Side-chain changes in an antibody Fv against a Chloroflexota cupin

The target is a Cupin 2 conserved barrel domain-containing protein from Chloroflexota.

Target sequence: MAIRELPVAITHWQGSQHPSLSTIMGIMKNEGLRPYMWSTLPNHRYGIRTHNYDKTLFVIDGTLEIHLPDSNKIVHLRSGDRITIPASVRHMTVVGATGAKCVEASIQRTRRRQ

Starting Fv, numbered sequentially along each chain: VH: QVQLQESGPGLVKPSETLSLTCTVSGFSVDYYDLHWVRQAPGKGLEWLGVINGGGNALYNTPFTSRLTISVDTSKNQFSLKLSSVTAADTAVYYCARSDIGQMGHWGQGTLVTVSS VL: EIVLTQSPDFQSVTPKEKVTITCRASQSIYDNLHWYQQKPDQSPKLLIKHADELASGIPSRFSGSGSGTDFTLTINSLEAEDAATYYCQQPFEYPWTFGQGTKLEIK

The predicted pose of the binder on its target:
Amino acid sequence: MAIRELPVAITHWQGSQHPSLSTIMGIMKNEGLRPYMWSTLPNHRYGIRTHNYDKTLFVIDGTLEIHLPDSNKIVHLRSGDRITIPASVRHMTVVGATGAKCVEASIQRTRRRQ
Amino acid sequence: QVQLQESGPGLVKPSETLSLTCTVSGFSVDYYDLHWVRQAPGKGLEWLGVINGGGNALYNTPFTSRLTISVDTSKNQFSLKLSSVTAADTAVYYCARSDIGQMGHWGQGTLVTVSS
Amino acid sequence: EIVLTQSPDFQSVTPKEKVTITCRASQSIYDNLHWYQQKPDQSPKLLIKHADELASGIPSRFSGSGSGTDFTLTINSLEAEDAATYYCQQPFEYPWTFGQGTKLEIK
């Protein structure tokens, strides 16, 4: 049974201060992405979902848990953390007790014609 | 199929409480943000507030003293109560579901008239 | 609170013309702007999300552009069924707000 790797990519913020919204927007725009910000209420549980594109997300403020039922893993994200969830990966998002502010973008897969 | 349907009295007397229920199907109220939006006759859309399945609500500023939004997960419903109504509260009331900031599913709306 | 101001309030248009509607936010909301279409006696329908992304099932004659504070909805070749009121809406921060609406009528 070879399910030891996470089906997602996680990057933790390395700086001593958490990044500002404008810094995060700049990072993602420099990667050629079209980021947008969203906020949510505390303790919310989004239902299990998938996407037909790769999704990348930074936490700006607050916390998230990303539950990965197919690998039986939970990823904890806090301010400055980034996750990329590949297409077709089932996940459920659980918002922390103080709510969350996030910046999200889809990663374009079709850089060639077709 | 995702569906939302508003129900409640179409006529409410001034100073009384307007009470509406949104019944949903095709999804669980536990897992989405749920909104009330209204529209006075001939006027624009006005966002009233939001609730999540855990019962955490947030209201538009003018309504914080009069508006209560609640959710009943066992009935798959959420509701609105607006106290001390006046003629200015006459409107079509919509319930809507949002998914990460996008209100992609709306009820048909129900007209509530505030009149003696 | 973020105020969204649409222009124009009304526009009388001829079929097949190009129509442009603008929305200005009182502060930067980046790309966090949606457009809704509301036909007479109907509920609003999500048209454009994140400033420029067509919602599912929306005809390609509709497009959106802009970021920051200035946003535009364009109908490239107006059809008779596009007679409706159009609202911009921001989900950037609570409370969520709508523009005042732009009503399109057919000449």
């Amino acid at each position: 049974m070879a399910i030891r790797e996470l089906p997602v990519a996680i990057t933790h913020w390395q700086g001593s201060q958490h990044p500002s919204l404008s810094t995060i927007m700049g990072i993602m725009k420099n990667e050629g992405l079209r980021p947008y910000m969203w906020s949510t209420l505390p303790n919310h549980r989004y239902g299990i979902r998938t996407h037909n594109y790769d999704k990348t997300l930074f936490v700006i403020d607050g916390t998230l848990e990303i539950h990965l039922p197919d690998s039986n893993k939970i990823v904890h994200l806090r301010s400055g953390d980034r996750i990329t969830i590949p297409a077709s990966v089932r996940h459920m998002t659980v918002v922390g007790a103080t709510g969350a502010k996030c910046v999200e973008a889809s990663i374009q897969r079709t850089r060639r014609r077709q | 199929q995702v569906q939302l349907q508003e129900s409640g009295p179409g006529l409410v007397k001034p100073s009384e409480t307007l009470s509406l229920t949104c019944t949903v199907s095709g999804f669980s109220v536990d897992y989405y943000d749920l909104h009330w939006v209204r529209q006075a006759p001939g006027k624009g859309l006005e966002w009233l507030g939001v609730i999540n399945g855990g019962g955490n609500a947030l209201y538009n500023t003018p309504f914080t003293s009069r508006l209560t939004i609640s959710v009943d997960t066992s009935k798959n419903q959420f509701s609105l109560k607006l106290s001390s109504v006046t003629a200015a509260d006459t409107a079509v009331y919509y319930c809507a579901r949002s998914d990460i900031g996008q209100m992609g599913h709306w009820g048909q709306g129900t007209l509530v008239t505030v009149s003696s | 609170e973020i105020v969204l101001t649409q222009s124009p309030d009304f526009q009388s248009v001829t079929p097949k013309e190009k129509v442009t509607i603008t929305c200005r936010a009182s502060q930067s909301i980046y790309d966090n702007l949606h457009w809704y279409q509301q036909k007479p006696d109907q509920s609003p329908k999500l048209l454009i999300k994140h400033a420029d992304e067509l919602a599912s099932g929306i005809p390609s004659r509709f497009s959106g552009s802009g970021s920051g504070t200035d946003f535009t909805l364009t109908i490239n070749s107006l059809e008779a069924e596009d007679a409706a009121t159009y609202y911009c809406q921001q989900p950037f921060e609570y409370p969520w707000t709508f523009g005042q609406g732009t009503k399109l009528e057919i000449k």

All structures and binding effects described here are model predictions, and experiments might show otherwise.

1. With asparagine in place of light-chain Asp52, predicted affinity is lower than that of the starting design, which remains the current lead. This CDR-L2 aspartate forms a salt bridge with target Arg34. A neutral amide cannot supply that charge, a likely cause, although the variant cannot be placed reliably on the target.

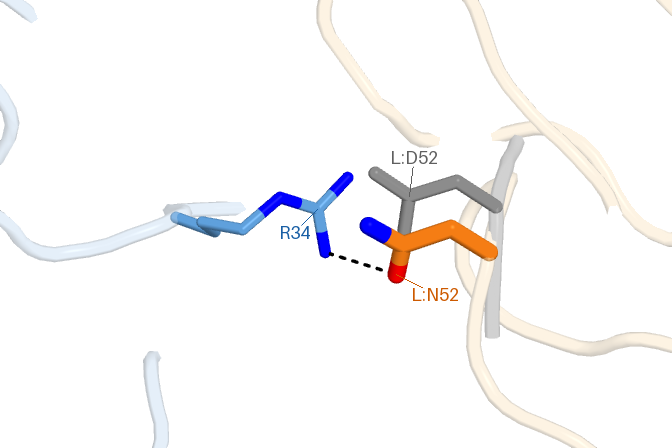
Asparagine in place of light-chain Asp52 near target Arg34, with the old side chain gray, the new one orange and target residues blue. The close-ups each come from a single predicted structure, whose polar contacts are dashed; only those that persist from model to model count as bonds in the text.

2. Valine in place of heavy-chain Ile100, together with tyrosine in place of light-chain Phe92, decreases predicted affinity sharply. In the current lead, Ile100 of CDR-H3 rests against target Trp38 and Tyr46, and Phe92 of CDR-L3 against target Leu21 and Met37. Either hydrophobic patch may be disturbed, but the modelled complex is too uncertain to say which.

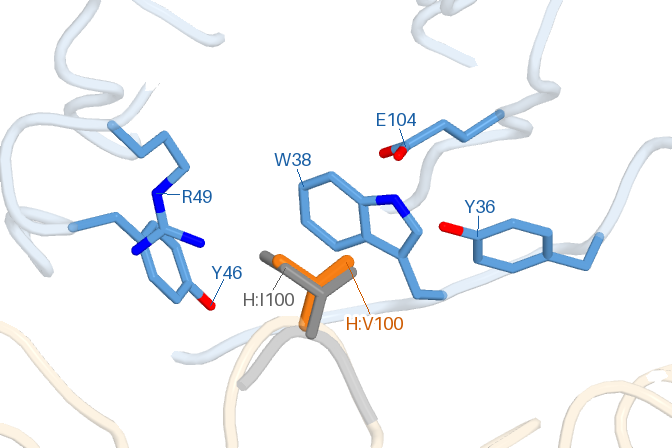
Valine in place of heavy-chain Ile100, with target Trp38 and Tyr46.

3. Phenylalanine in place of heavy-chain Leu58 lowers predicted affinity. The CDR-H2 leucine lies against target Leu41, where a rigid ring may fit less easily, though no dependable binding geometry emerges to confirm this.

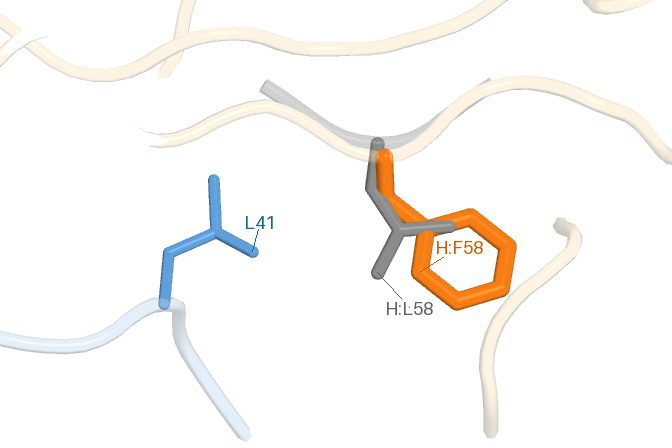
Phenylalanine in place of heavy-chain Leu58, with target Leu41.

4. With lysine in place of heavy-chain Ile100, predicted affinity increases, and this design becomes the current lead. Lysine keeps the packing against target Trp38 and Tyr46 while its amine forms a salt bridge with target Glu104. That pairing appears to outweigh repulsion from nearby target Arg49 and Lys55.

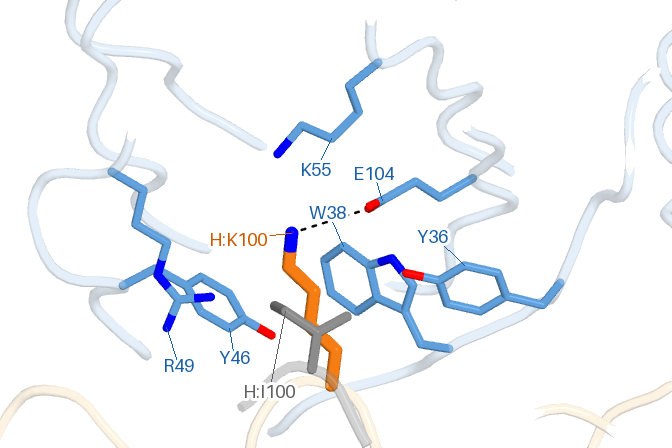
Lysine in place of heavy-chain Ile100, with target Trp38, Tyr46, Arg49, Lys55 and Glu104.

5. Valine in place of heavy-chain Lys100 gives lower predicted affinity, so lysine stays. Valine still meets target Trp38 but seems too short to reach Tyr46, and it has no charge to offer target Glu104.

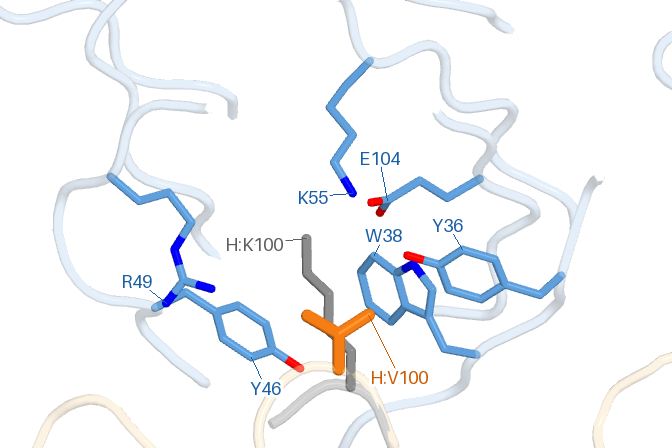
Valine in place of heavy-chain Lys100, with target Trp38, Tyr46 and Glu104.

6. With leucine in place of heavy-chain Ile51, predicted affinity is far lower. This CDR-H2 position loses only a glancing contact with target Leu41, while heavy-chain Asp33 gains a hydrogen bond to target His44. The contacts do not explain the drop; isoleucine may support the shape of the loop.

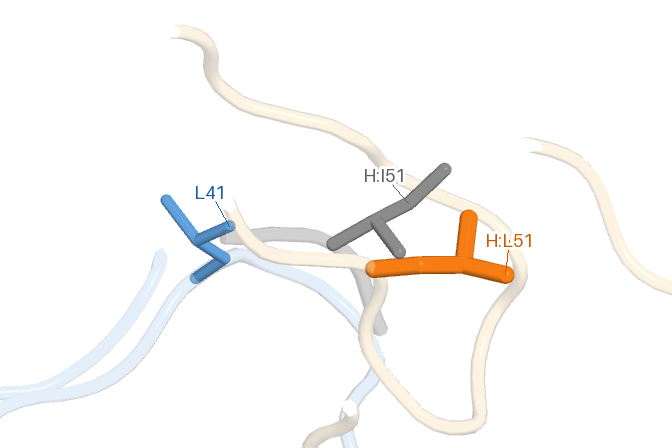
Leucine in place of heavy-chain Ile51, with target Leu41.

7. Leucine in place of light-chain Asp31 increases predicted affinity greatly and joins the current lead. The CDR-L1 aspartate only grazes target Pro35, whereas leucine lies against target Arg34. Arginine has a hydrocarbon stem that suits nonpolar neighbours, and the change may also avoid the cost of stripping water from an unpaired carboxylate.

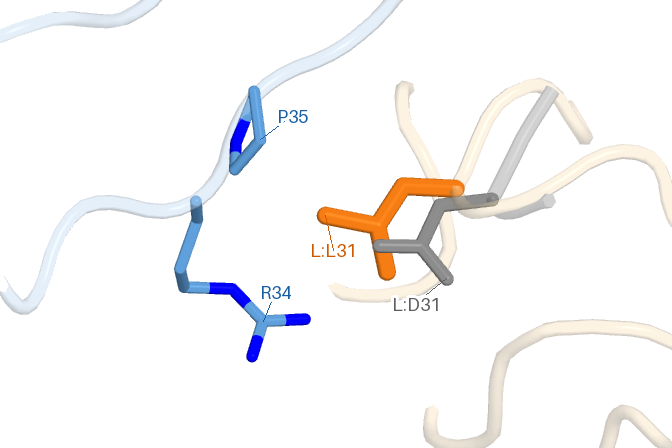
Leucine in place of light-chain Asp31, with target Arg34 and Pro35.

8. Tryptophan in place of heavy-chain Lys100 leaves predicted affinity about the same, and lysine is retained. The bridge to target Glu104 disappears, but the indole covers target Thr40 and Thr93 as well as Trp38 and Tyr46. Heavy-chain Asp30 and Asp33 gain hydrogen bonds to target His44 and Tyr46, respectively, while heavy-chain Asn56 leaves target Leu41. These gains and losses apparently balance.

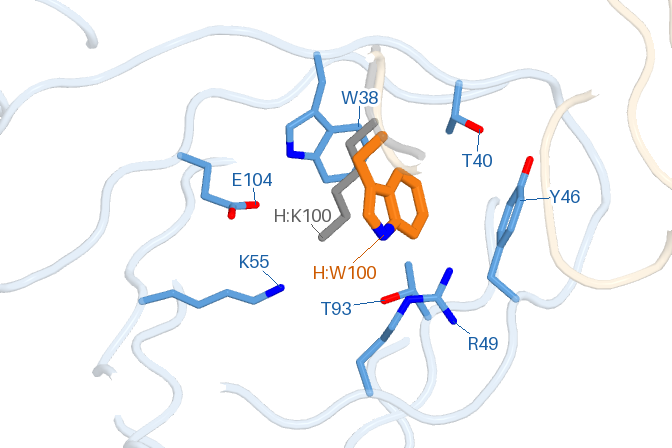
Tryptophan in place of heavy-chain Lys100, with target Trp38, Thr40, Tyr46, Thr93 and Glu104.

9. With serine in place of light-chain Asn32, predicted affinity decreases. Serine keeps this CDR-L1 position's hydrogen bond to the backbone of target Met37 but loses the packing against Tyr36 and Met37, suggesting that the bond alone is insufficient. Packing against target Leu41 also shifts from heavy-chain Asn56 to heavy-chain Val50.

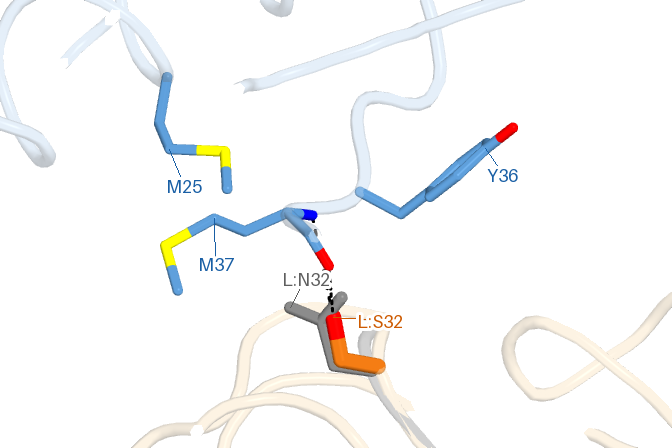
Serine in place of light-chain Asn32, with target Tyr36 and Met37.

10. A design with glutamate in place of heavy-chain Asp30 and tyrosine in place of light-chain Asn32 has much lower predicted affinity. Asp30, in CDR-H1, only brushes target His44 and Arg45, while Asn32 fits closely against target Tyr36 and Met37. Crowding by tyrosine is plausible, but the changes come together and yield no trustworthy structure of the complex.

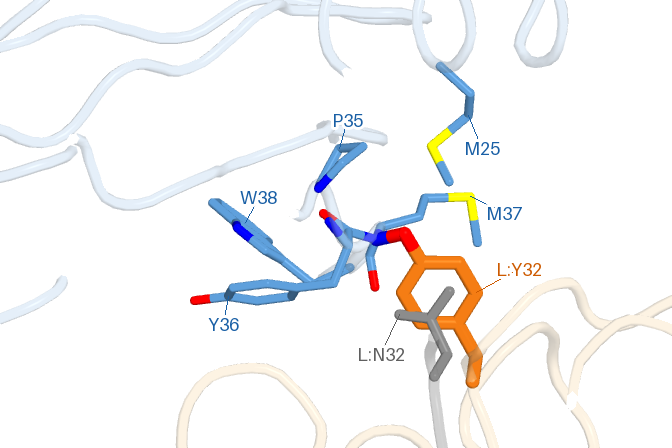
Tyrosine in place of light-chain Asn32, with target Met25, Tyr36 and Met37.

11. With tryptophan in place of heavy-chain Val50 and alanine in place of heavy-chain Gly54, predicted affinity is higher, and both CDR-H2 changes enter the current lead. Tryptophan presses against target Thr40 and Leu41, where valine scarcely reaches Leu41. Alanine meets target Asn43, whereas glycine has no stable partner. Heavy-chain Asp30 also gains a salt bridge with target Arg45, and heavy-chain Asn56 loses its packing against target Leu41. This design alone cannot apportion the benefit.

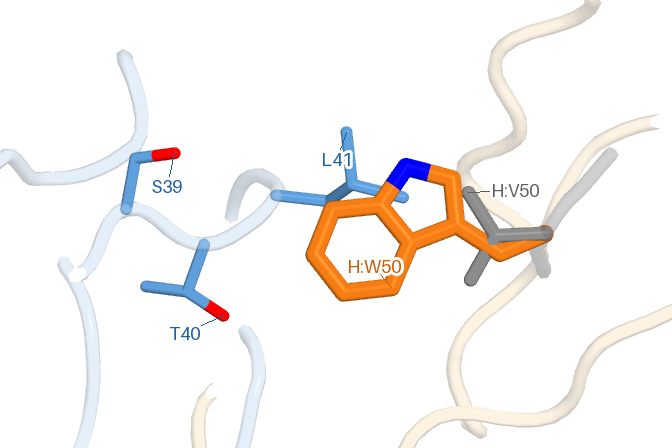
Tryptophan in place of heavy-chain Val50, with target Ser39, Thr40 and Leu41.

12. Tryptophan in place of heavy-chain Tyr32 makes little difference to predicted affinity and is not kept. Either ring at this CDR-H1 position merely skims target His44, and tryptophan also brushes target Arg49. The bridge from heavy-chain Asp30 to target Arg45 is lost without evident cost.

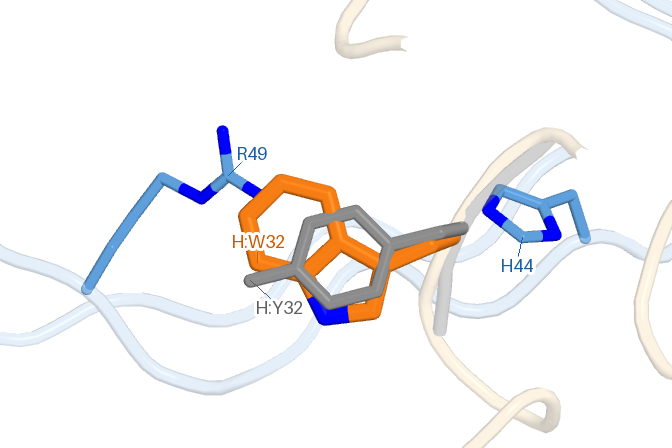
Tryptophan in place of heavy-chain Tyr32, with target His44 and Arg49.

13. Serine in place of light-chain Phe92 decreases predicted affinity. The phenyl ring spans target Leu21, in a helix, and Met37, in a strand. Small, polar serine keeps only a faint contact with Met37, probably leaving this hydrophobic patch poorly covered.

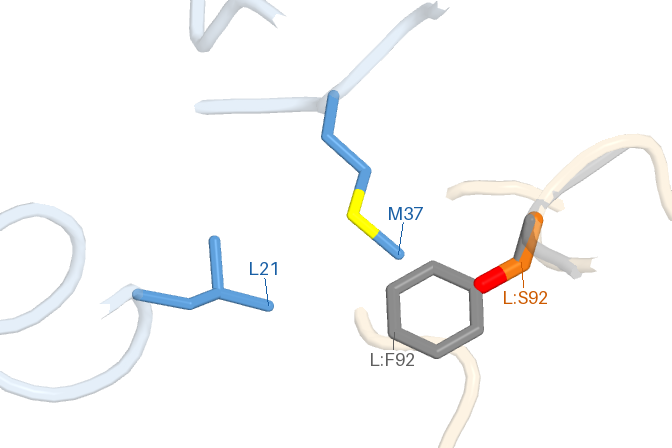
Serine in place of light-chain Phe92, with target Leu21 and Met37.

14. With phenylalanine in place of heavy-chain Asn56 and glutamine in place of light-chain Leu31, predicted affinity is lower. In CDR-H2, phenylalanine spreads over target Leu41, Pro42 and Asn43 but forfeits asparagine's hydrogen bond to the Pro42 backbone. Glutamine only grazes target Arg34 and Pro35, giving up leucine's packing, and heavy-chain Asp30 loses its bridge to target Arg45. Either change could be responsible.

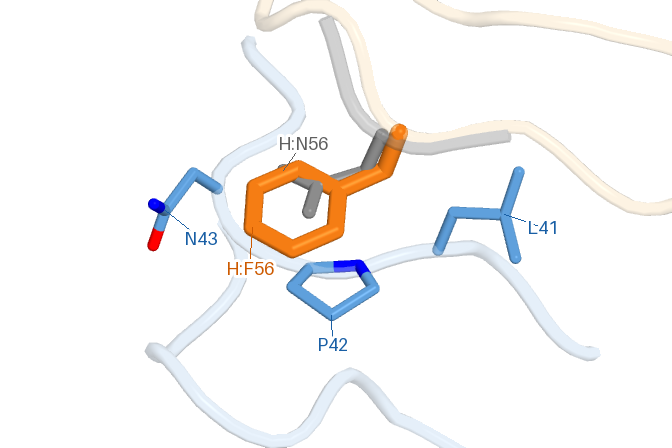
Phenylalanine in place of heavy-chain Asn56, with target Leu41, Pro42 and Asn43.

15. Arginine in place of heavy-chain Asp30, combined with serine in place of heavy-chain Asp33, leaves predicted affinity essentially unchanged, and the current lead stands. Arginine trades the salt bridge with target Arg45 for a marginal contact. Of Asp33's slight contacts with target Thr40, His44 and Tyr46, serine retains only His44. Neither CDR-H1 charge seems essential.

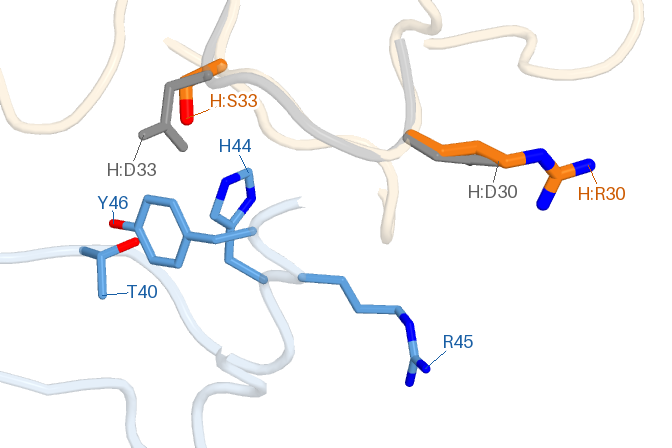
Arginine in place of heavy-chain Asp30 and serine in place of heavy-chain Asp33, with target Thr40, His44, Arg45 and Tyr46.

16. With serine in place of light-chain Tyr30, predicted affinity decreases. The CDR-L1 tyrosine lies against the target's helical Leu21 and Met25, whereas serine hardly reaches target Met25 and Pro35. This nonpolar surface appears to need a broad side chain.

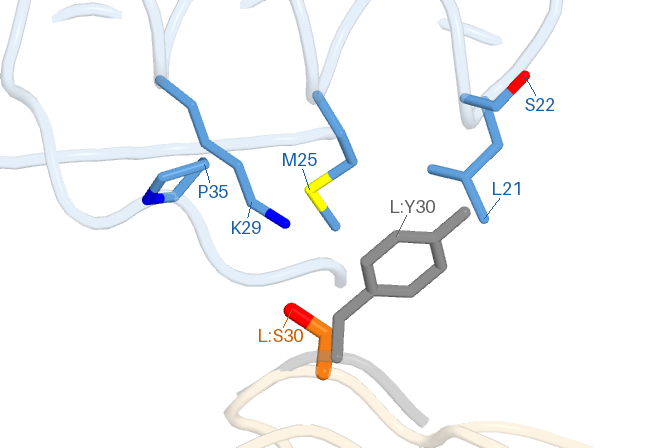
Serine in place of light-chain Tyr30, with target Leu21, Met25 and Pro35.

17. Tryptophan in place of heavy-chain Asp30 gives similar predicted affinity and is not adopted. Packing against target Arg45 replaces the salt bridge to it, so either the two interactions are comparable or this position contributes little.

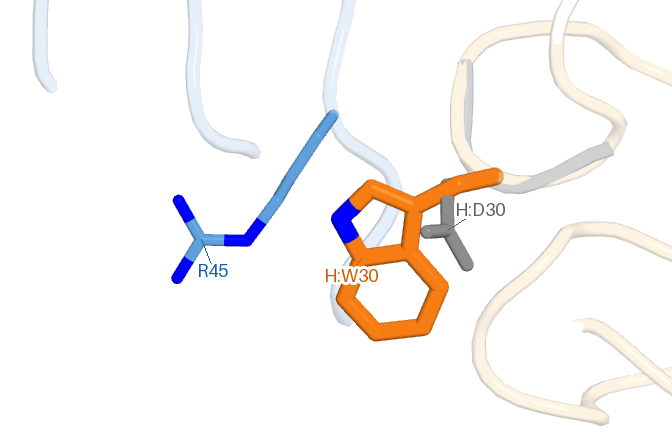
Tryptophan in place of heavy-chain Asp30, with target Arg45.

18. With valine in place of heavy-chain Trp50, predicted affinity holds roughly steady, and the current lead keeps tryptophan. Packing against target Thr40 and Leu41 shrinks to a slight touch on Leu41. Since heavy-chain Ala54 is still present, this reversal suggests that alanine supplies much of the gain in design 11.

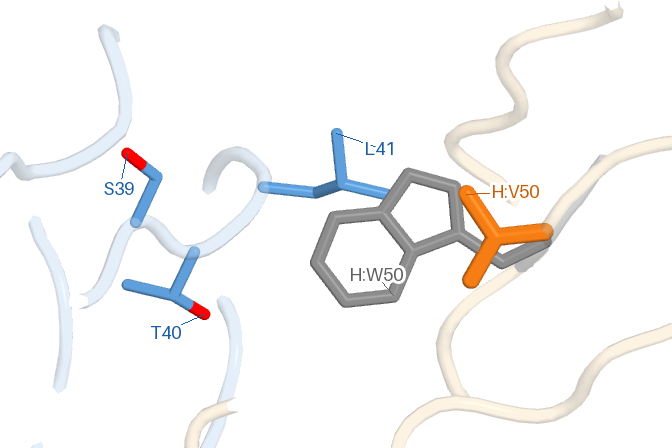
Valine in place of heavy-chain Trp50, with target Ser39, Thr40 and Leu41.

Design 11 is the best overall, with predicted affinity far higher than that of the starting design and a confidently modelled interface. It differs from the start by heavy-chain Trp50, Ala54 and Lys100 and light-chain Leu31.

Final sequence: VH: QVQLQESGPGLVKPSETLSLTCTVSGFSVDYYDLHWVRQAPGKGLEWLGWINGAGNALYNTPFTSRLTISVDTSKNQFSLKLSSVTAADTAVYYCARSDKGQMGHWGQGTLVTVSS VL: EIVLTQSPDFQSVTPKEKVTITCRASQSIYLNLHWYQQKPDQSPKLLIKHADELASGIPSRFSGSGSGTDFTLTINSLEAEDAATYYCQQPFEYPWTFGQGTKLEIK

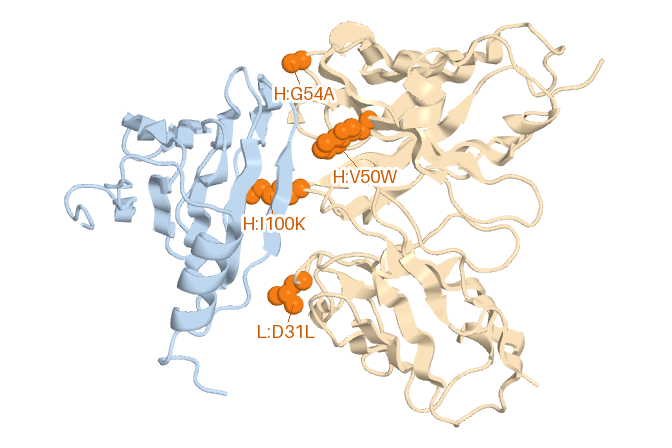
The whole final complex, with the target pale blue, the binder pale orange and side chains that differ from the start as orange spheres.

Against this target, the predictions favor aromatic rings at light-chain positions 30 and 92 to cover the hydrophobic surface of target Leu21, Met25 and Met37. Beside them, light-chain Asn32 combines packing with a hydrogen bond to the target backbone. Target Arg34 is best served by both a nonpolar neighbour, light-chain Leu31, and an acidic partner, light-chain Asp52.

At heavy-chain position 100, the predictions favor a side chain that spans target Trp38 and Tyr46 and adds something further, either lysine's bridge to target Glu104 or tryptophan's wider packing. Along the target loop from Leu41 to Asn43, they favor heavy-chain Ala54 and Leu58 and, less certainly, the hydrogen-bonding Asn56. Heavy-chain Tyr31, Asn52 and Asp99 and light-chain His50 and Tyr94 also contact the target but are untested, while heavy-chain positions 30, 32, 33 and 50 tolerate quite different residues.

The predictions argue against serine at light-chain positions 30, 32 and 92, removing the charge of light-chain Asp52, shortening heavy-chain residue 100 to valine, and enlarging heavy-chain Leu58 to phenylalanine. They also favor keeping heavy-chain Ile51, where even leucine carries a large predicted cost despite little direct contact with the target.